# Mutating a minibinder against a bacterial PIN domain-containing protein

The target is a bacterial PIN domain-containing protein.

Target sequence: MKVLLDTHTFLWWIAEDPLLSTGVRELLSDPQTEGFISLASVWEMAIKVSLGKLRVSAPLEKFVPEQLSLNNFQILSIDFRHISRLPSLPFHHRDLFDRLLVTQCLEENMPILSRDPVFGQYGTRQIW

Starting binder sequence: DTEPIQVLISVFDPADNAYLNASVDYEKDRRTGELVEVGFHFRLRPNGQLRRSSPVEDPALRAELRREARRLAAQ

Modelled complex:
Amino acid sequence: MKVLLDTHTFLWWIAEDPLLSTGVRELLSDPQTEGFISLASVWEMAIKVSLGKLRVSAPLEKFVPEQLSLNNFQILSIDFRHISRLPSLPFHHRDLFDRLLVTQCLEENMPILSRDPVFGQYGTRQIW
Amino acid sequence: DTEPIQVLISVFDPADNAYLNASVDYEKDRRTGELVEVGFHFRLRPNGQLRRSSPVEDPALRAELRREARRLAAQ
């Protein structure tokens, strides 16, 4: 099963945060689950590092690939069709990164692992 | 008035053939710069055991991870 992690879910998985839901933890622990991390989430992380809101023990260009390898997660690239779908997306919230994740879920027919209920408002399949 | 800061540490330890993973959350006072630790998780992930980990239980190692996390947060 292919699933997209939102940025918070990815960071909480790396941190092994107990705030991850039991359902998400069990799903991601299953070796048949194919976990994807969007480049939009990596971009959001880069901004947080630049702002001093996220500090990591290695340069981001080393830290992210290492975490993807440790967890056997794959990058989901941003295609033109993900971006071109944005104008037709209703404004349920203001977060630019989340809106791009929504279009990726819709275009790739992937559920999203996210605690934020706004994803359900866009008609994406949200798992928490 | 505070701002949140998250610190993530992932360091390979060849002696244990494992990764030391630490996450520490701070609230930073915008006026004074004071850091208050508001959450932490310290985990050991054996190399080659995909998606498995155990808590770091050694008190000296936990103290070391806290010091490193505070150093990174204070930059």

All structures and binding outcomes here are computed predictions, not measurements.

## Trial 1: R43A

Q: In the starting binder, our first reference, R43 on the third strand lies against target E16 and forms a salt bridge with it. What does R43A do?

A: It is predicted to improve binding and becomes the reference. A43 still touches target E16. Binder N21 gains hydrogen bonds to target I14 and Q67, while binder S23 leaves target A15 and binder R45 loses its bond to target N71. The small side chain may let the sheet settle in a way that outweighs the salt bridge.

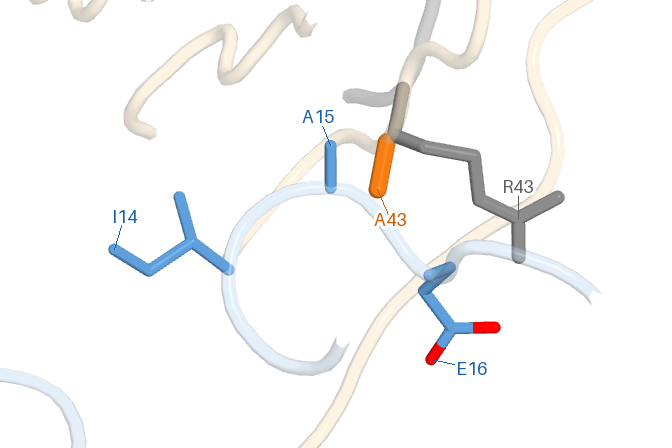
R43A near target I14, A15 and E16, with the old side chain gray, the new one orange and target residues blue. Here and below, any dashes link polar atoms that lie close in one sampled model; the discussion ignores those that don't recur across predictions.

## Trial 2: A43S and L44E

Q: Binder A43 touches target E16, and its strand neighbor L44 has no steady target contact. How do A43S and L44E fare together?

A: The pair badly underperforms the reference in silico. S43 still meets target E16, but the binder's loop at L50 and R51 loses contacts with target N72, W13 and D30. Added polarity may unsettle the strand and the loop after it, though neither mutation can be singled out.

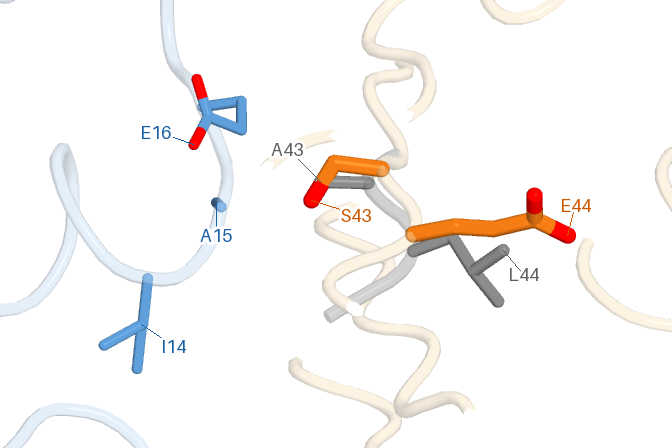
A43S and L44E with target I14, A15 and E16.

## Trial 3: H41Q

Q: H41, on the binder's third strand, rests against target D17 and P18. What follows from H41Q?

A: The variant is far less likely to bind, by the model. Q41 reaches the same residues, and binder L50 loses touch with target N71. Perhaps a flat ring fits against proline better than a flexible amide does, but the contacts do not explain so large a drop.

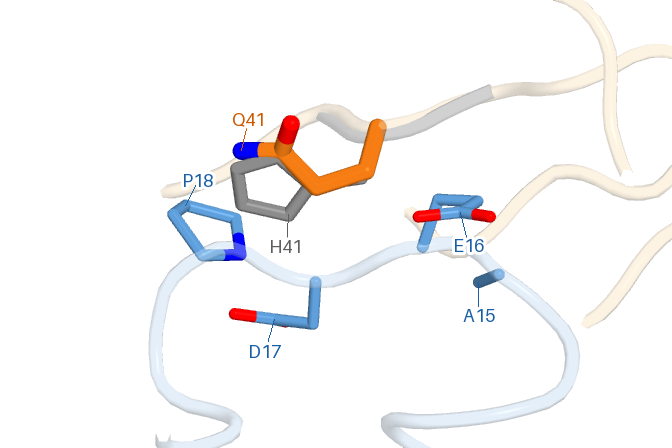
H41Q with target A15, E16, D17 and P18.

## Trial 4: N21L and R45M

Q: On the binder's second strand, N21 touches target I14 and hydrogen-bonds to its backbone and to target Q67. On the third, R45 touches target W13, bonds to its backbone and forms a salt bridge with target E16. What happens with N21L and R45M?

A: Together they are predicted to impair binding. L21 contacts target I14, A15 and F63, and M45 meets target L70. Binder S10 loses its bond to target Q67, and binder L50 leaves target N71 and N72. The new nonpolar contacts may not repay the lost polar ones, although either mutation could be responsible.

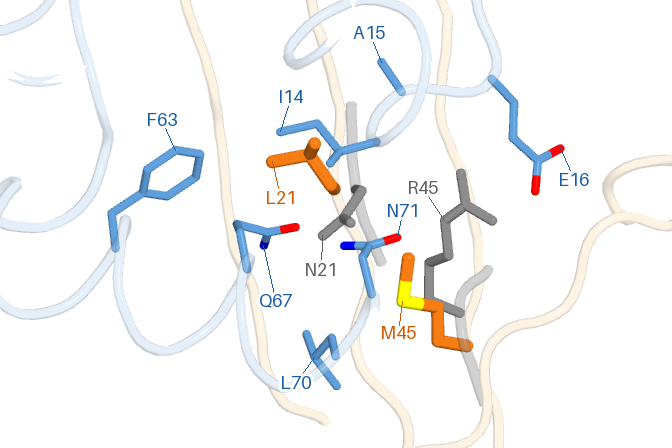
N21L and R45M with target I14, A15, E16, F63, Q67, L70 and N71.

## Trial 5: S10P

Q: S10, on the binder's first strand, touches target F63, hydrogen-bonds to target Q67 and bonds through its backbone to target S57. How does S10P compare?

A: It underperforms in silico by a wide margin. P10 keeps only the F63 contact, and binder Y19, N21 and L50 lose packing against target L70, I14 and N71, respectively. Proline has neither a backbone NH nor a hydroxyl, which probably loosens this end of the strand.

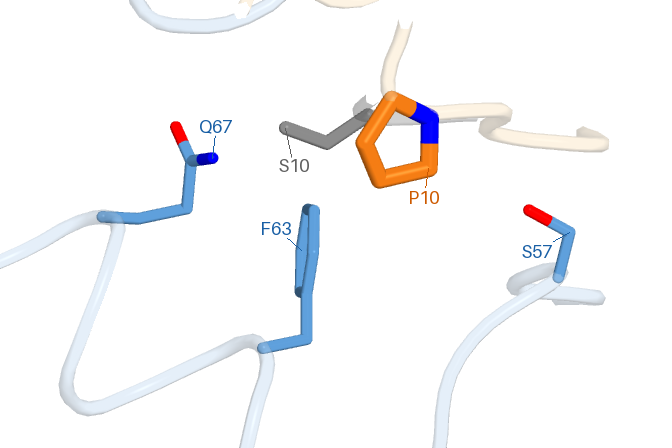
S10P with target S57, F63 and Q67.

## Trial 6: N21I and L50P

Q: Binder N21 touches target I14 and bonds to target I14 and Q67, while L50, in a binder loop, leans on target N71 and N72. What comes of N21I with L50P?

A: This variant is more likely to bind, by the model, and both mutations join R43A in the reference. I21 sits against target I14, and P50 against target N72. Binder S10 switches its hydrogen bond from target Q67 to E66, binder H41 reaches target A15, and binder R45 shifts its packing from target W13 to I14. Isoleucine suits a strand and a nonpolar neighbor, and proline may steady the loop, but their contributions cannot be separated.

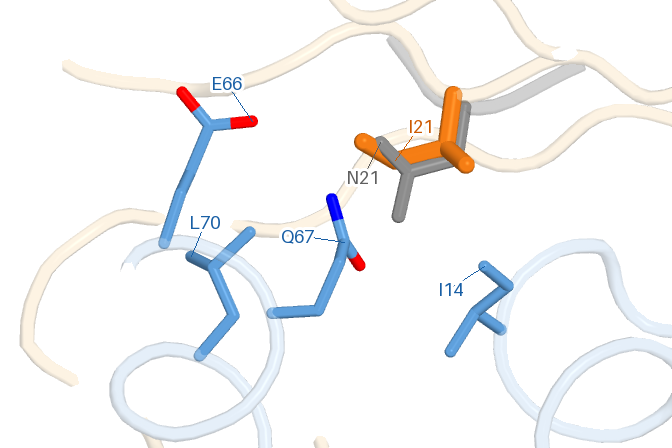
N21I with target I14, E66, Q67 and L70.

## Trial 7: F42A

Q: F42, on the binder's third strand, only grazes target A15. What is the effect of F42A?

A: The mutation outperforms the reference in silico and is carried forward. A42 makes a backbone-to-backbone hydrogen bond with target A15, which binder A43 now touches too. Binder R45 gives up its salt bridge to target E16 but gains contact with target W13 and a bond to target N71. Removing the ring probably lets the backbones approach each other.

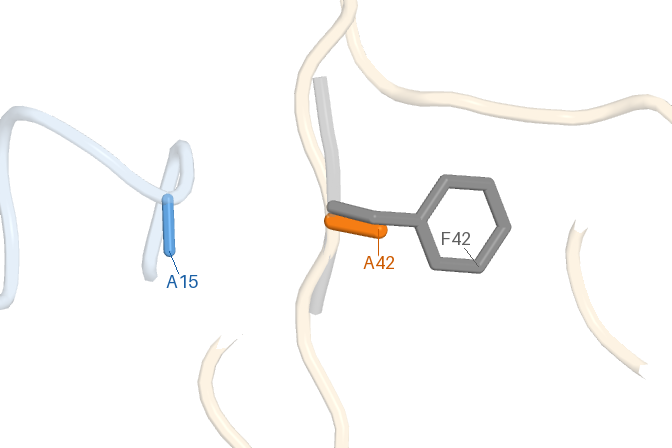
F42A with target A15.

## Trial 8: Q6N and P50L

Q: Q6, on the binder's first strand, pairs its backbone with target K53 and R55 and touches target L54. Binder P50 lightly brushes target S69 through N72. Where do Q6N and P50L lead?

A: They are predicted to impair binding. N6 keeps the same contacts and L50 meets target N72, but binder L8 loses packing with target V56, as does binder R45 with target W13. A small shift across the interface may be the cause, and it could stem from either mutation.

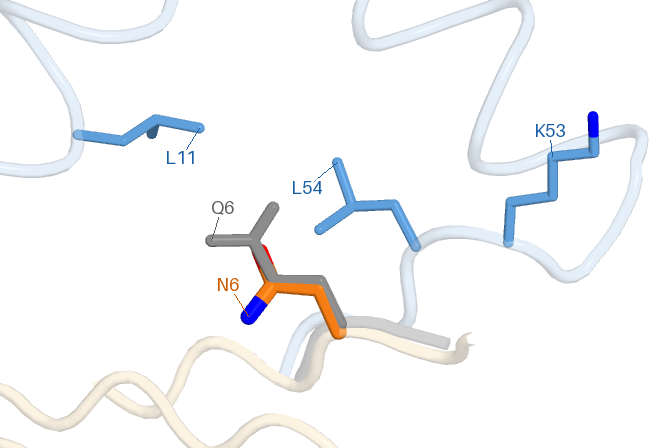
Q6N with target L11, K53 and L54.

## Trial 9: S10I and A42F

Q: Binder S10 bonds to target S57 and E66 and touches target F63, while binder A42 pairs with the backbone of target A15. What do S10I and A42F do?

A: By the model, the variant is much less likely to bind. I10 keeps the S57 bond and touches target I14 and F63, but loses the E66 bond. F42 has no steady contact, and binder L8 moves from target L54 and V56 to I14 and A15. Extra bulk at either site may displace the sheet.

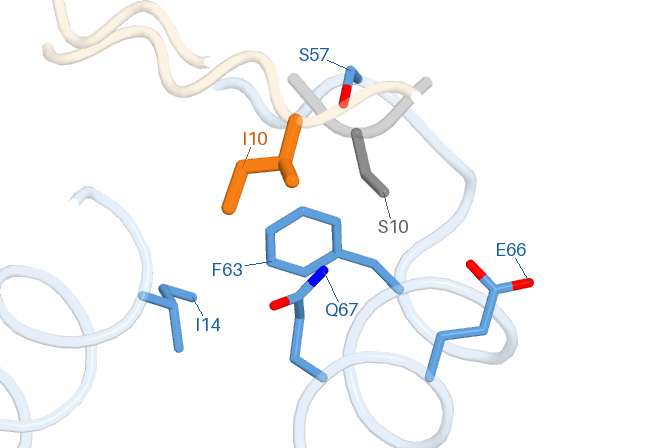
S10I with target I14, S57, F63, E66 and Q67.

## Trial 10: Y19N

Q: Y19, on the binder's second strand, lies across target E66 and L70. How does Y19N fare?

A: It is predicted to impair binding severely. N19 hardly reaches L70, and binder I5, L8 and S10 lose packing against target R55, V56 and F63, respectively, despite some new contacts elsewhere. The broad ring likely covers L70 in a way that a short polar side chain cannot.

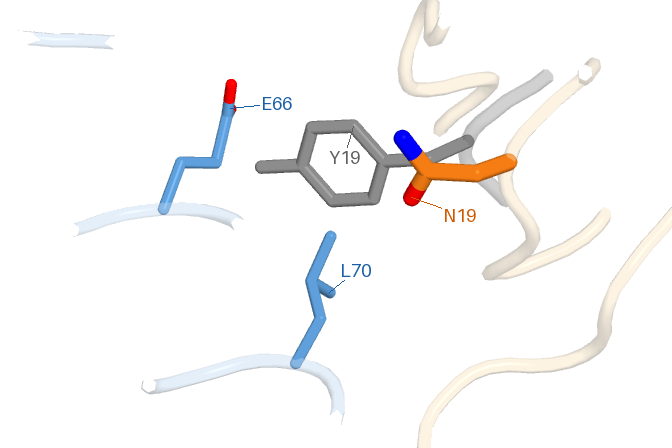
Y19N with target E66 and L70.

## Trial 11: R51K

Q: Binder loop residue R51 nestles against target W13, N71 and F73. It hydrogen-bonds to the backbones of target L28, D30, T33, N71 and N72, and its own backbone pairs with target L70. What does R51K change?

A: The variant underperforms in silico. K51 stays by target W13, bonding to its backbone, and forms a salt bridge with target E16, but the old hydrogen-bond network is gone. Charge alone seems insufficient, as lysine cannot match the spread of donors on arginine's flat guanidinium group.

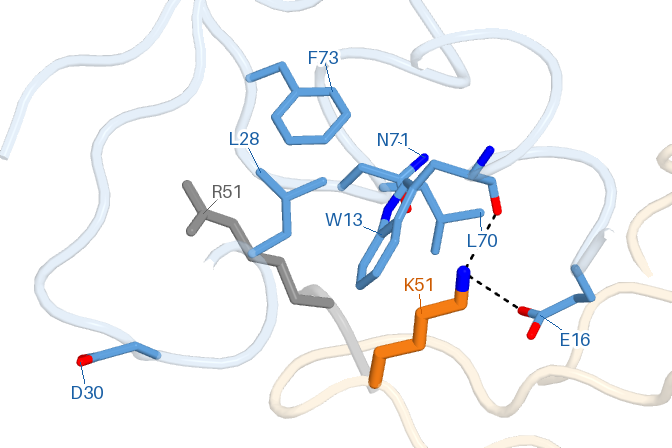
R51K with target W13, E16, L28, D30, L70, N71 and F73.

## Trial 12: L72P

Q: L72, in the binder's helix, touches target S57 and bonds through its backbone to target R55. What happens with L72P?

A: The binder becomes less likely to bind, by the model. P72 only skims R55, and the backbone bonds from binder positions 72 and 73 give way to a bond from binder R71. Proline probably distorts the end of the helix, and losing the S57 contact may also matter.

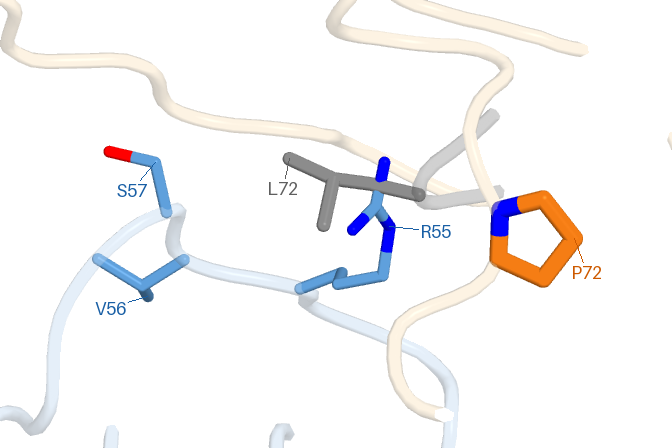
L72P with target R55, V56 and S57.

## Trial 13: L8T and S23L

Q: On the binder's first strand, L8 sits among target L11, L54, V56 and F63 and pairs its backbone with target R55 and S57. On the second, S23 just brushes target A15. How do L8T and S23L compare with the reference?

A: They underperform sharply in silico. T8 keeps the backbone pairing but loses target L11 and L54. L23 meets target L11 and W12, and binder D25 comes near the like-charged target D17. A poorly filled hydrophobic patch, crowding and repulsion could each contribute, so neither mutation takes the blame alone.

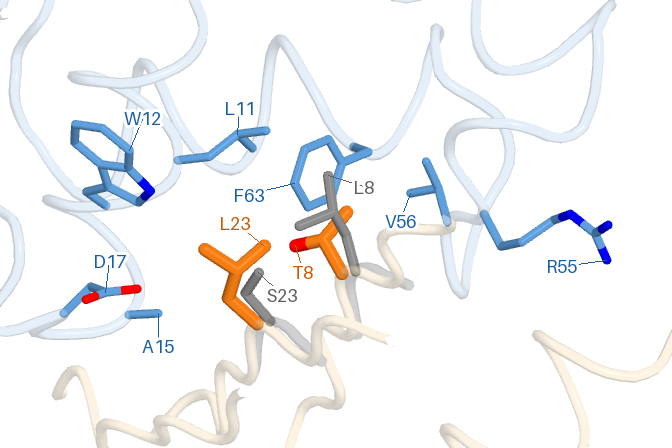
L8T and S23L with target L11, W12, A15, D17, R55, V56 and F63.

## Trial 14: Q6S

Q: Binder Q6 touches target L54 and pairs with the backbones of target K53 and R55. What does Q6S do?

A: Predicted binding is about the same, and the reference keeps Q6. S6 retains the pairing but loses L54, and binder I5 slips off target R55. The backbone appears to matter more here than the side chain.

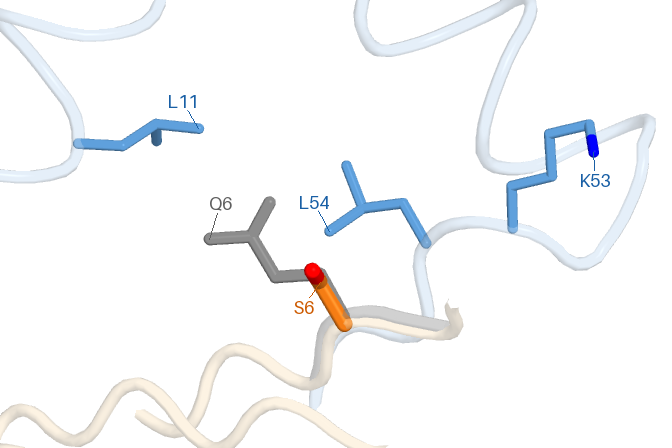
Q6S with target L11, K53 and L54.

## Trial 15: L72I

Q: Binder L72 rests on target S57, with its backbone bonded to target R55. What follows from L72I?

A: It roughly ties with the reference in silico and is not kept. I72 preserves both interactions and also lies against R55, which binder V7 no longer touches. A similarly sized nonpolar side chain seems to do the same job.

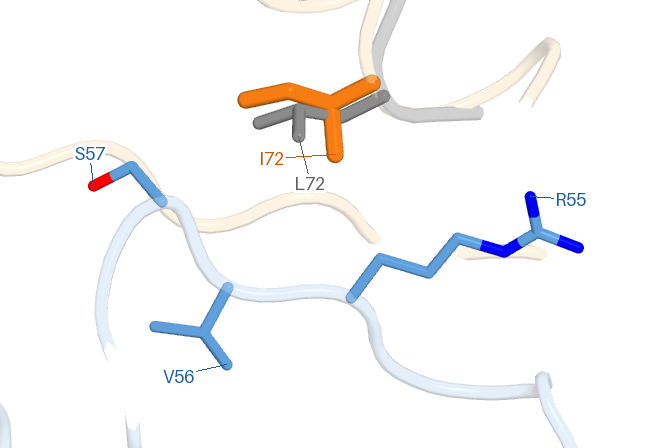
L72I with target R55, V56 and S57.

## Trial 16: L72Y

Q: What if L72Y puts an aromatic ring in place of that same binder leucine, beside target R55 and S57?

A: The variant is about as likely to bind, by the model, so L72 stays. Y72 keeps both interactions and adds a hydrogen bond to the backbone of target S57. That bond may gain little because it replaces bonds to water.

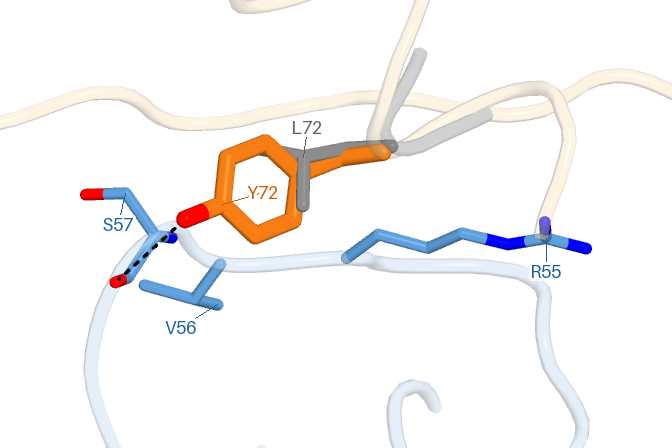
L72Y with target R55, V56 and S57.

## Trial 17: L72D

Q: With L72D, an acidic side chain replaces the binder leucine that touches target S57 and bonds to target R55. How does it fare?

A: It is predicted to impair binding. D72 keeps the backbone bond but loses S57 and forms no salt bridge with R55, while binder I5 leaves R55. Across the variants at this position, packing against S57 seems to be what counts.

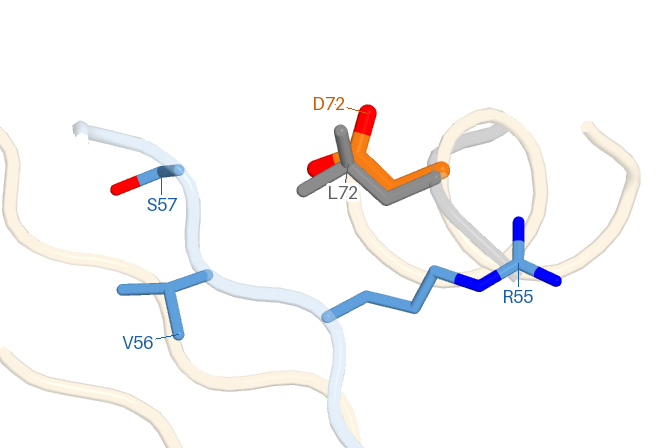
L72D with target R55, V56 and S57.

## The final design: N21I, F42A, R43A and L50P

The best design is the variant from trial 7. It far outperforms the starting binder in silico, and its interface is predicted with confidence.

Final binder sequence: DTEPIQVLISVFDPADNAYLIASVDYEKDRRTGELVEVGFHAALRPNGQPRRSSPVEDPALRAELRREARRLAAQ

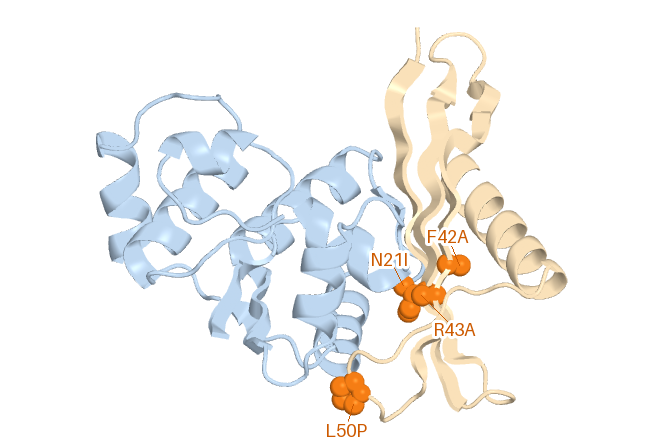
The whole final complex, with the target pale blue, the binder pale orange and side chains that differ from the start as orange spheres.

## What this target wants from a binder

The predictions favor a first strand whose backbone pairs with target K53, R55 and S57. Along it, binder position 6 accepts glutamine or serine, leucine at 8 fills a hydrophobic patch, and serine at 10 supplies hydrogen bonds. On the second strand, they favor an aromatic Y19 over target L70, and the best design sets a nonpolar I21 against target I14.

On the binder's third strand, the predictions favor H41 beside target D17 and P18, with alanines at 42 and 43 close to target A15 and E16. Binder R45 and R51 donate hydrogen bonds to the target's backbone, and lysine is a poorer substitute at 51. Binder position 72 accepts leucine, isoleucine or tyrosine, all of which reach target S57.

The predictions disfavor proline at binder positions 10 and 72, aspartate at 72, asparagine at 19, glutamine at 41, and bulky side chains at 42 and 43.